The starting design is a 63-residue minibinder of three helices, set against the LexA repressor of Pseudomonadota, the protein that keeps the bacterial SOS response switched off.

Target sequence: MLTALERKILNFIGEYLRENGGRSPTLSEIGEGCGVKSVGTIHRYIASIEDKGFLEKARSGWRTLLAPNELPFKGIIAAGKPIEAVEQNESIDLSALLVQPDCFLLKIEGDSMIDSGILDGDLVVIKPAQTASNGQIVVALVDSENASLKEFEKIDNGRRIKLIPHNKRMKAQIYDAGRVEIQGILSSVIRTY

Starting design: SERERQRLIAQALRQGSRAKDPFIRRALYNVALLLTQAGGDEDEVAQSARTLRKLARQFEADQ

Here is the predicted structure of the unmutated complex.
Amino acid sequence: MLTALERKILNFIGEYLRENGGRSPTLSEIGEGCGVKSVGTIHRYIASIEDKGFLEKARSGWRTLLAPNELPFKGIIAAGKPIEAVEQNESIDLSALLVQPDCFLLKIEGDSMIDSGILDGDLVVIKPAQTASNGQIVVALVDSENASLKEFEKIDNGRRIKLIPHNKRMKAQIYDAGRVEIQGILSSVIRTY
Amino acid sequence: SERERQRLIAQALRQGSRAKDPFIRRALYNVALLLTQAGGDEDEVAQSARTLRKLARQFEADQ
């Protein structure tokens, strides 16, 4: 479990990485930002945070396991009529803009949802949930081993779950309900080029 | 292996959904993301597996 100071340090590192193009802060910069005078003390906290799994070494510095979720909002661009762009000293919380808090990302492999425009390599934004309504697209674990993205349907009065690909060349699979663990509901899809 | 990567993704998601501490929960979900991004890169899978073992200890202690 992270202590309050460890959380403060980890949050500082994450924000610094976002603001500085992925450059890690020095131990002295962490000390100044977190109100800790001793570099040796910061070094011990960093080692503790890394040992707990919340930081990893990267090629130059550290990588946090807390995903950054804010981008600077620099204005509006029009797809048709020109709009004067105005730089603002604001950030957009991508989680708040696209999804509820606590959402997480996964990268899609394969084409099982291609008929809904979800392609191999896309990032999907998932809202955590343990239940779903028919027709929702979910991340499901089958037999606690295999994660997949499929349309959810309860059948047989809820005794069985049908997991439906959106791909005309693939067949739905039906499982006893106890074999299926819903992890969350698809909220958004992000594609980068 | 691909089967091991899939098993680790499932573990990270299961533990993330059950985590009480929001820092542990976020870290577990991010490891799941890293594992999906790793694909067949065995070094990235091995690194994420080591991180998941550390986070699993934190998760167990928090239960």

Every structure here is computed, and the effects on binding, however believable, are predicted rather than measured. The binder's first helix lies across the target's Phe104, Leu141 and Glu145, with salt bridges to Glu109 and Glu181. The second covers the target's Phe54, Leu65, Leu66, Leu105 and Leu106, and the third runs past target residues 51 to 56 and reaches Arg63. Each step makes one mutation in the baseline, the best design up to that point.

Q: The binder's Asp21, in the loop after helix 1, forms a salt bridge with the target's Arg7. Is the Asp21→Glu variant predicted to be a stronger binder than the baseline?

A: No, it comes out equivalent, and Asp21 stays. The longer side chain rests against the target's Met1 instead of pairing with Arg7. The charge is preserved, and one contact may simply make up for the other.

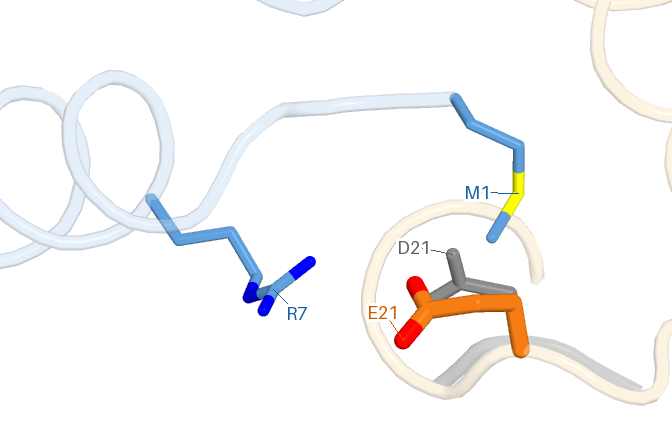
Asp21→Glu near the target's Met1 and Arg7, with the old side chain in gray, the new one in orange and target residues in blue. Here and below, any dashes link polar atoms that lie close in one sampled model; the text counts only contacts that most of the models share.

Q: Leu34, on the binder's helix 2, only grazes the target's Glu56, Arg63 and Leu65. May I ask whether Leu34→Phe is bad news for predicted binding?

A: It is neither good nor bad, so the baseline stands. The ring settles against Arg63 and Leu65. There is evidently room for it, but the added contact seems to be worth little.

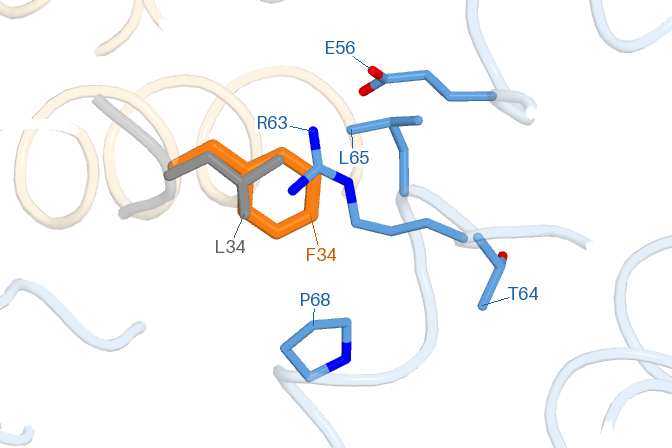
Leu34→Phe with the target's Glu56, Arg63 and Leu65.

Q: Arg25, on the binder's helix 2, makes a salt bridge with the target's Asp102. Might the Arg25→Glu variant be expected to bind more poorly?

A: Yes, far poorer binding is expected, and Arg25 is kept. The variant cannot be placed reliably on the target, so there are no new contacts to read. A likely cause is that reversing the charge turns attraction to Asp102 into repulsion.

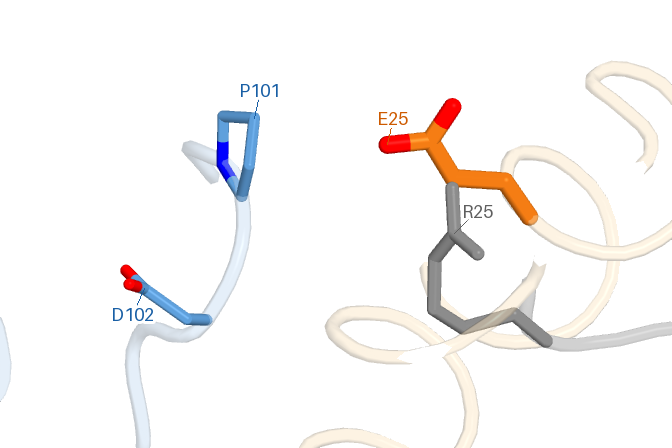
Arg25→Glu and the target's Pro101 and Asp102.

Q: The binder's Leu33, midway along helix 2, lies against the target's Leu105 and Leu106. How would you characterise the predicted outcome of Leu33→Phe?

A: Improved binding, and this variant becomes the baseline. Phenylalanine keeps those contacts and also reaches the target's Leu123. The larger ring probably fills this leucine-lined patch more completely, hiding more nonpolar surface from water.

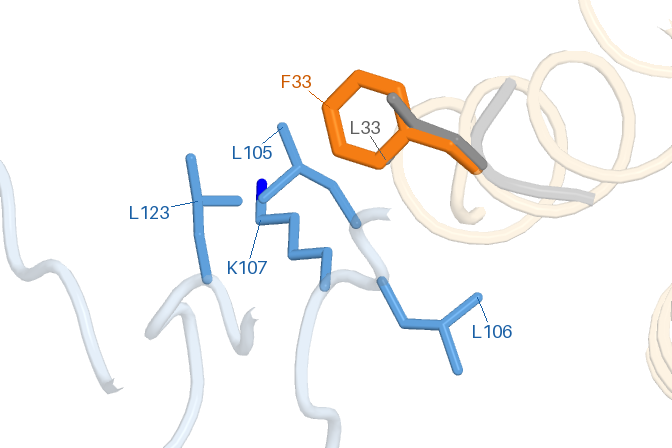
Leu33→Phe beside the target's Leu105, Leu106, Lys107 and Leu123.

Q: With Phe33 next door, the binder's Leu34 now rests against the target's Arg63. Is Leu34→Phe, in this setting, predicted to give a stronger binder?

A: No, it is equivalent again, and Leu34 remains. The ring merely takes over the contact with Arg63. A swap that helps at position 33 does nothing one residue along, presumably because it finds no comparable hydrophobic hollow there.

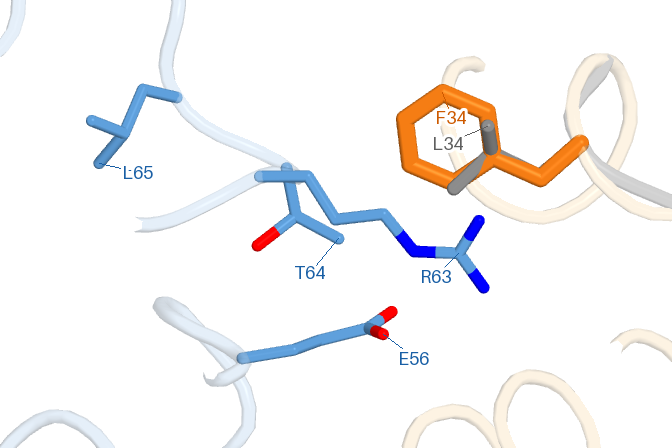
Leu34→Phe in the Phe33 design, with the target's Glu56, Arg63 and Leu65.

Q: Near the start of the binder's helix 1, Arg5 forms a salt bridge with the target's Glu109. Is Arg5→Ser bad news for modelled binding?

A: Yes, very bad news, and the mutation is dropped. Serine makes no lasting contact with the target. It has neither the charge nor the reach to pair with Glu109, which suggests that this bridge helps to hold down the end of the helix.

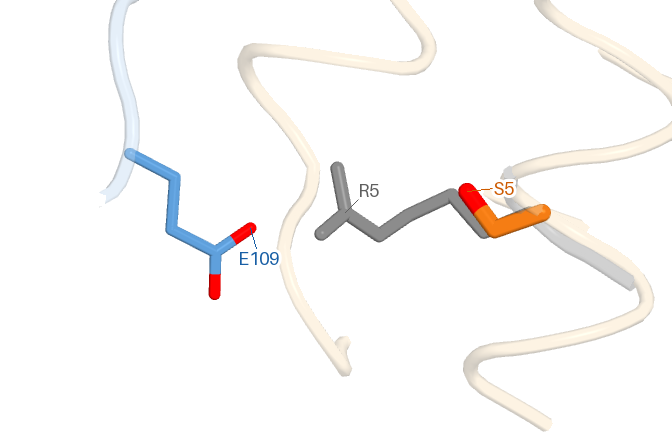
Arg5→Ser and the target's Glu109.

Q: Ala10, on the binder's helix 1, sits against the target's Leu141 and Glu145. Should we expect poorer binding from Ala10→Ser?

A: Yes, much poorer binding is expected, so Ala10 stays. Serine still touches Glu145 and even forms a hydrogen bond to its backbone, but the contact with Leu141 goes. A polar group may be costly in this snug spot, and serine also favors a helix less than alanine does. A new hydrogen bond need not be a net gain.

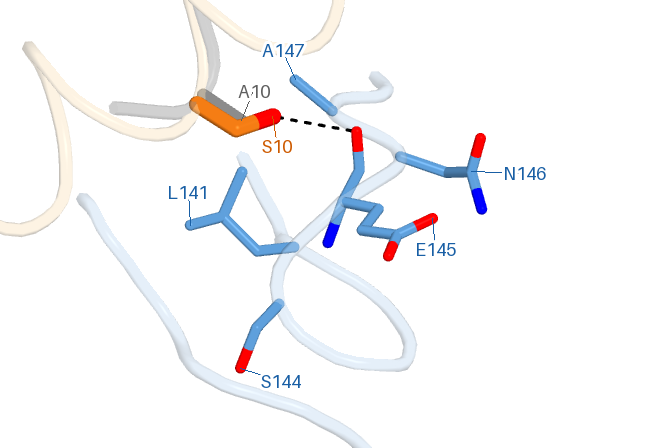
Ala10→Ser among the target's Leu141, Ser144, Glu145 and Asn146.

Q: Early in helix 2, the binder's Phe23 touches the target's Leu2, Arg7, Leu10, Asn11 and Leu66. What is the predicted outcome of Phe23→Asp?

A: Improved binding, and Asp23 joins Phe33 in the baseline. The aspartate forms a salt bridge with Arg7 and lies against Leu2, Phe54 and Leu66, giving up Leu10 and Asn11. Elsewhere, the binder's Arg26 gains a hydrogen bond to the backbone of the target's Pro101, and its Gln47 switches a hydrogen bond from the target's Glu56 to Arg63. The binder's Ile24 leaves Phe54. Pairing with Arg7, along with this resettling, apparently outweighs the loss of the ring.

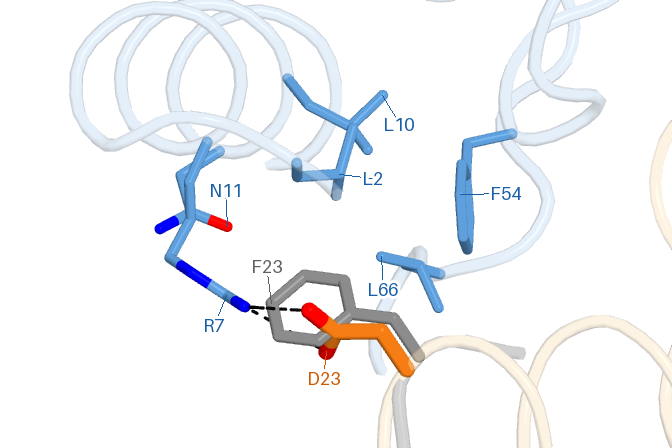
Phe23→Asp with the target's Leu2, Arg7, Leu10, Asn11, Phe54 and Leu66.

Q: Leu13, on the binder's helix 1, nestles against the target's Phe104 and Gln183. Is the Leu13→Tyr variant predicted to bind more strongly than the baseline?

A: No, far more weakly, and Leu13 is retained. Tyrosine ends up against the target's Leu105 and Leu106, and the binder moves on the target. Its Arg5 loses Glu109, its Glu2 also leaves that residue, and its Ala10 loses Glu145. The ring and its hydroxyl probably do not fit the space that leucine occupies, and so dislodge helix 1.

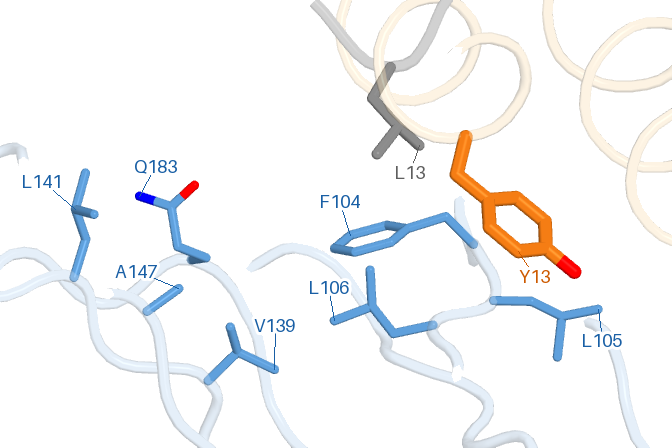
Leu13→Tyr with the target's Phe104, Leu105, Leu106 and Gln183.

Q: Late in helix 3, the binder's Gln58 forms a hydrogen bond to the backbone of the target's Met1 and leans on Lys52. Would Gln58→Arg be bad news for predicted binding?

A: Yes, very bad news, so Gln58 stays. Arginine finds no stable partner, while the binder's Asp23 loses the target's Phe54 and Leu66, and its Arg26 also comes away from Leu66. A longer, positive side chain may be unwelcome beside Lys52, and it fails to reproduce the backbone bond.

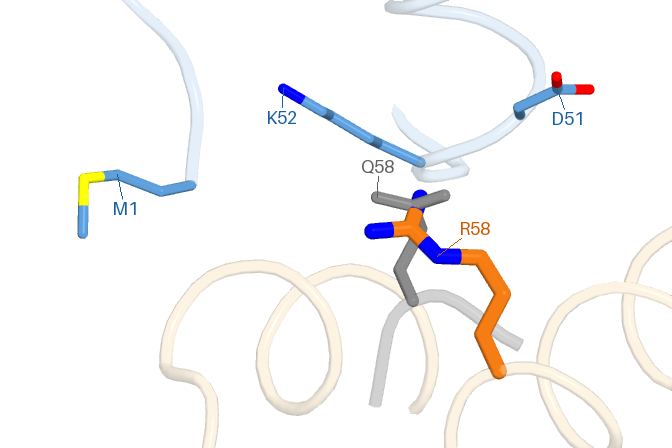
Gln58→Arg near the target's Met1, Asp51 and Lys52.

Q: One turn earlier, the binder's Lys54 forms a hydrogen bond to the backbone of the target's Glu50 and lies along Asp51 and Gly53. Might Lys54→Arg be expected to bind more poorly?

A: Yes, poorer binding is expected, and the baseline is unchanged. Arginine keeps the charge but does not stay in touch with the target. The binder's Asp23 also loses Leu66, and its Arg26 loses hydrogen bonds to the backbone of the target's Pro101 and Cys103. Shape seems to matter here, with lysine's compact tip fitting where arginine's broad one does not.

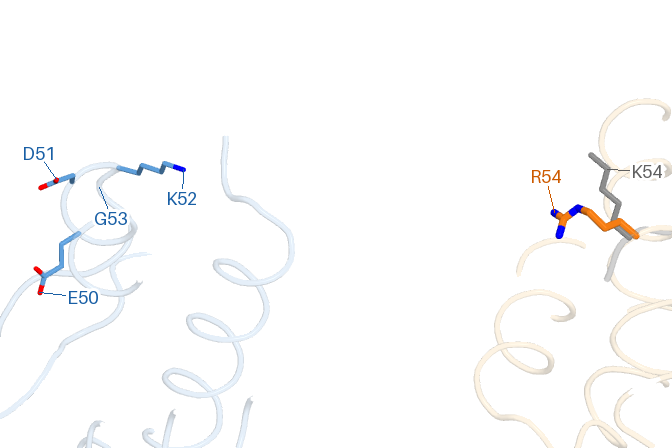
Lys54→Arg alongside the target's Glu50, Asp51, Lys52 and Gly53.

Q: In the present baseline, the binder's loop residue Asp21 just brushes the target's Met1. How would you characterise the predicted effect of Asp21→Arg?

A: Severely impaired binding, so Asp21 is kept. Arginine makes no consistent contact, the binder sits differently, and its Asp23 loses the salt bridge to Arg7 as well as Phe54 and Leu66. Since glutamate is tolerated here in the starting design, charge is the likely culprit: a positive residue could repel the target's Arg7 or compete with it for Asp23.

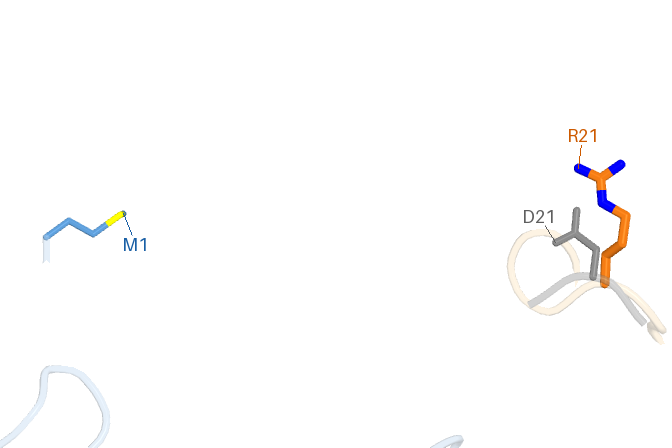
Asp21→Arg and the target's Met1.

Q: The binder's Ala10 still lies against the target's Leu141 and Glu145. Is Ala10→Gln predicted to make a stronger binder?

A: No, a far weaker one, and it is discarded. Glutamine only skims Glu145. The binder's Glu2 and Arg5 both part from the target's Glu109, and its Leu13 loses Gln183. Glutamine is comfortable in helices, so taken with serine, this points to a site that wants something small and nonpolar.

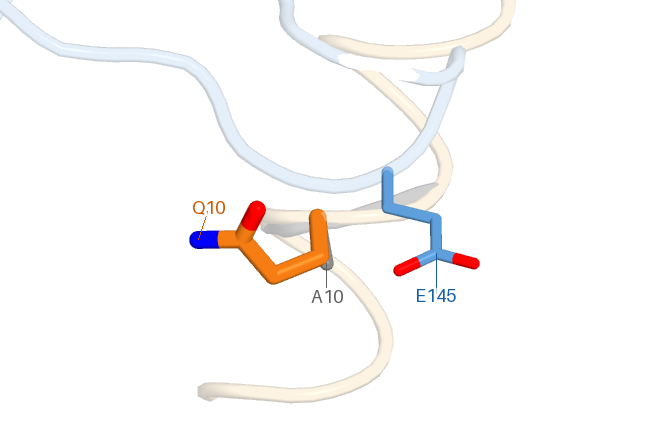
Ala10→Gln by the target's Glu145, with the old binder laid onto the new pose.

Q: Arg3, on the binder's helix 1, has no regular partner on the target. Is Arg3→Lys bad news for computed binding?

A: Yes, it is bad news, and Arg3 stays. Lysine has no regular partner either, so the contacts do not explain this result.

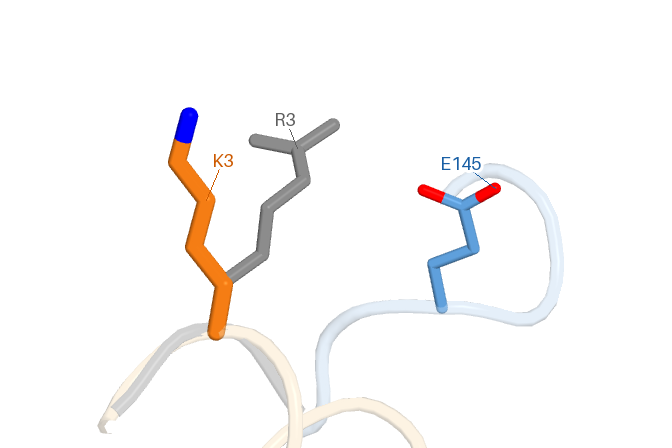
Arg3→Lys, shown with the target's Glu145.

Q: Val31, on the binder's helix 2, makes only light contact with the target's Leu65. Might the Val31→Leu variant be expected to bind more poorly?

A: Yes, poorer binding is expected, so Val31 remains. Leucine presses more fully against Leu65, but the binder's Gln47 loses its hydrogen bond to the target's Arg63. The extra bulk may nudge the neighbouring helix out of position.

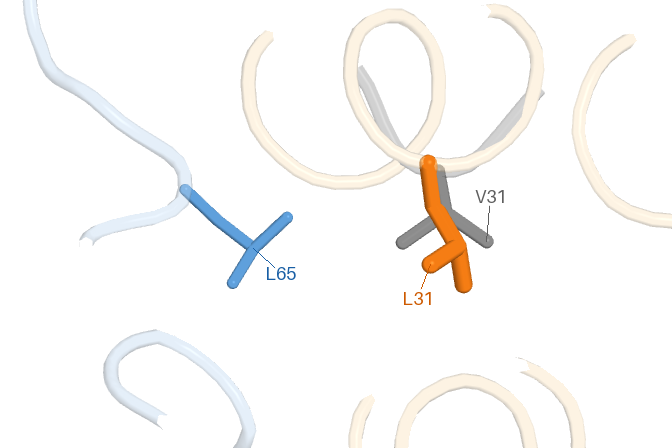
Val31→Leu next to the target's Leu65.

Q: At the start of helix 1, the binder's Glu2 lies close to the target's Glu109, which is also negative. What is the predicted outcome of Glu2→Gln?

A: Improved binding, and Gln2 enters the baseline. Glutamine has only a glancing contact with Glu109, and farther off the binder's Arg26 gains a hydrogen bond to the target's Asn69. The benefit probably comes from removing a repulsion beside the Arg5 salt bridge while keeping a side chain of similar size.

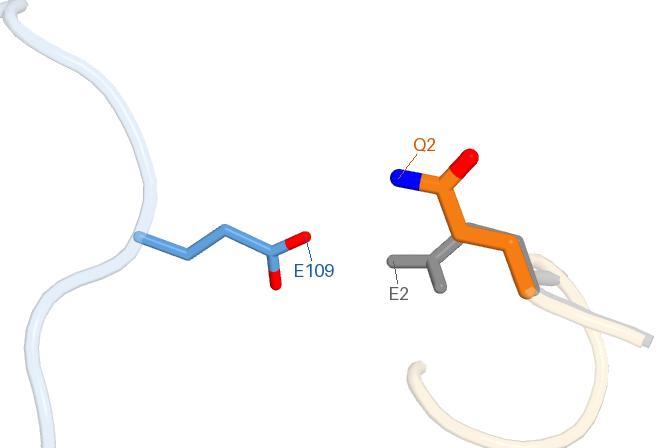
Glu2→Gln and the target's Glu109.

Q: The binder's Phe33 lies against the target's Leu105, Leu106 and Leu123. Is the Phe33→Glu variant predicted to be a stronger binder than the baseline?

A: No, far weaker, and Phe33 stays. Glutamate holds on to Leu105 alone, and the binder's Arg26 loses its bond to the target's Asn69. Burying a charge among leucines is likely to be costly, which fits the order at this position: phenylalanine, then leucine, with glutamate well behind.

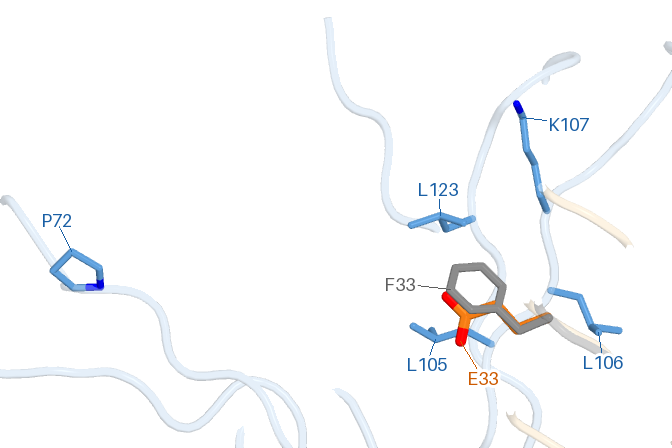
Phe33→Glu beside the target's Leu105, Leu106, Lys107 and Leu123.

The best design overall carries Glu2→Gln + Phe23→Asp + Leu33→Phe. It is predicted to bind far better than the starting design, and its interface is modelled with confidence.

Final design: SQRERQRLIAQALRQGSRAKDPDIRRALYNVAFLLTQAGGDEDEVAQSARTLRKLARQFEADQ

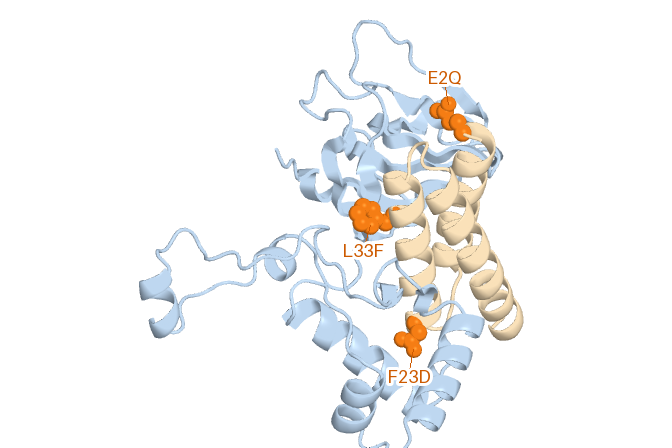
The whole final complex, with the target in pale blue, the binder in pale orange and the side chains that differ from the start as orange spheres.

What, then, does this target want from a binder? The predictions favor a large hydrophobic residue at binder position 33, against the target's Leu105, Leu106 and Leu123. On helix 1 they favor a close nonpolar fit, with alanine at 10 by the target's Glu145 and leucine at 13 by its Phe104.

Around these, the predictions favor matched charges: the binder's Arg5 with the target's Glu109, Arg25 with Asp102 and Asp23 with Arg7, along with a neutral residue at binder position 2 and an acidic one at 21. On helix 3 they favor Lys54 and Gln58, which bond to the target's backbone. The binder's Arg14, Arg18, Arg26, Tyr29, Asn30 and Glu44 also contribute to the modelled interface, though no step tests them.

The predictions weigh against like charges facing each other, polar groups at binder position 10, an acid at 33 and extra bulk at 13 or 31, while a ring at 34 earns nothing. They also counsel against treating lysine and arginine as interchangeable, since the swap lowers predicted binding at both 3 and 54.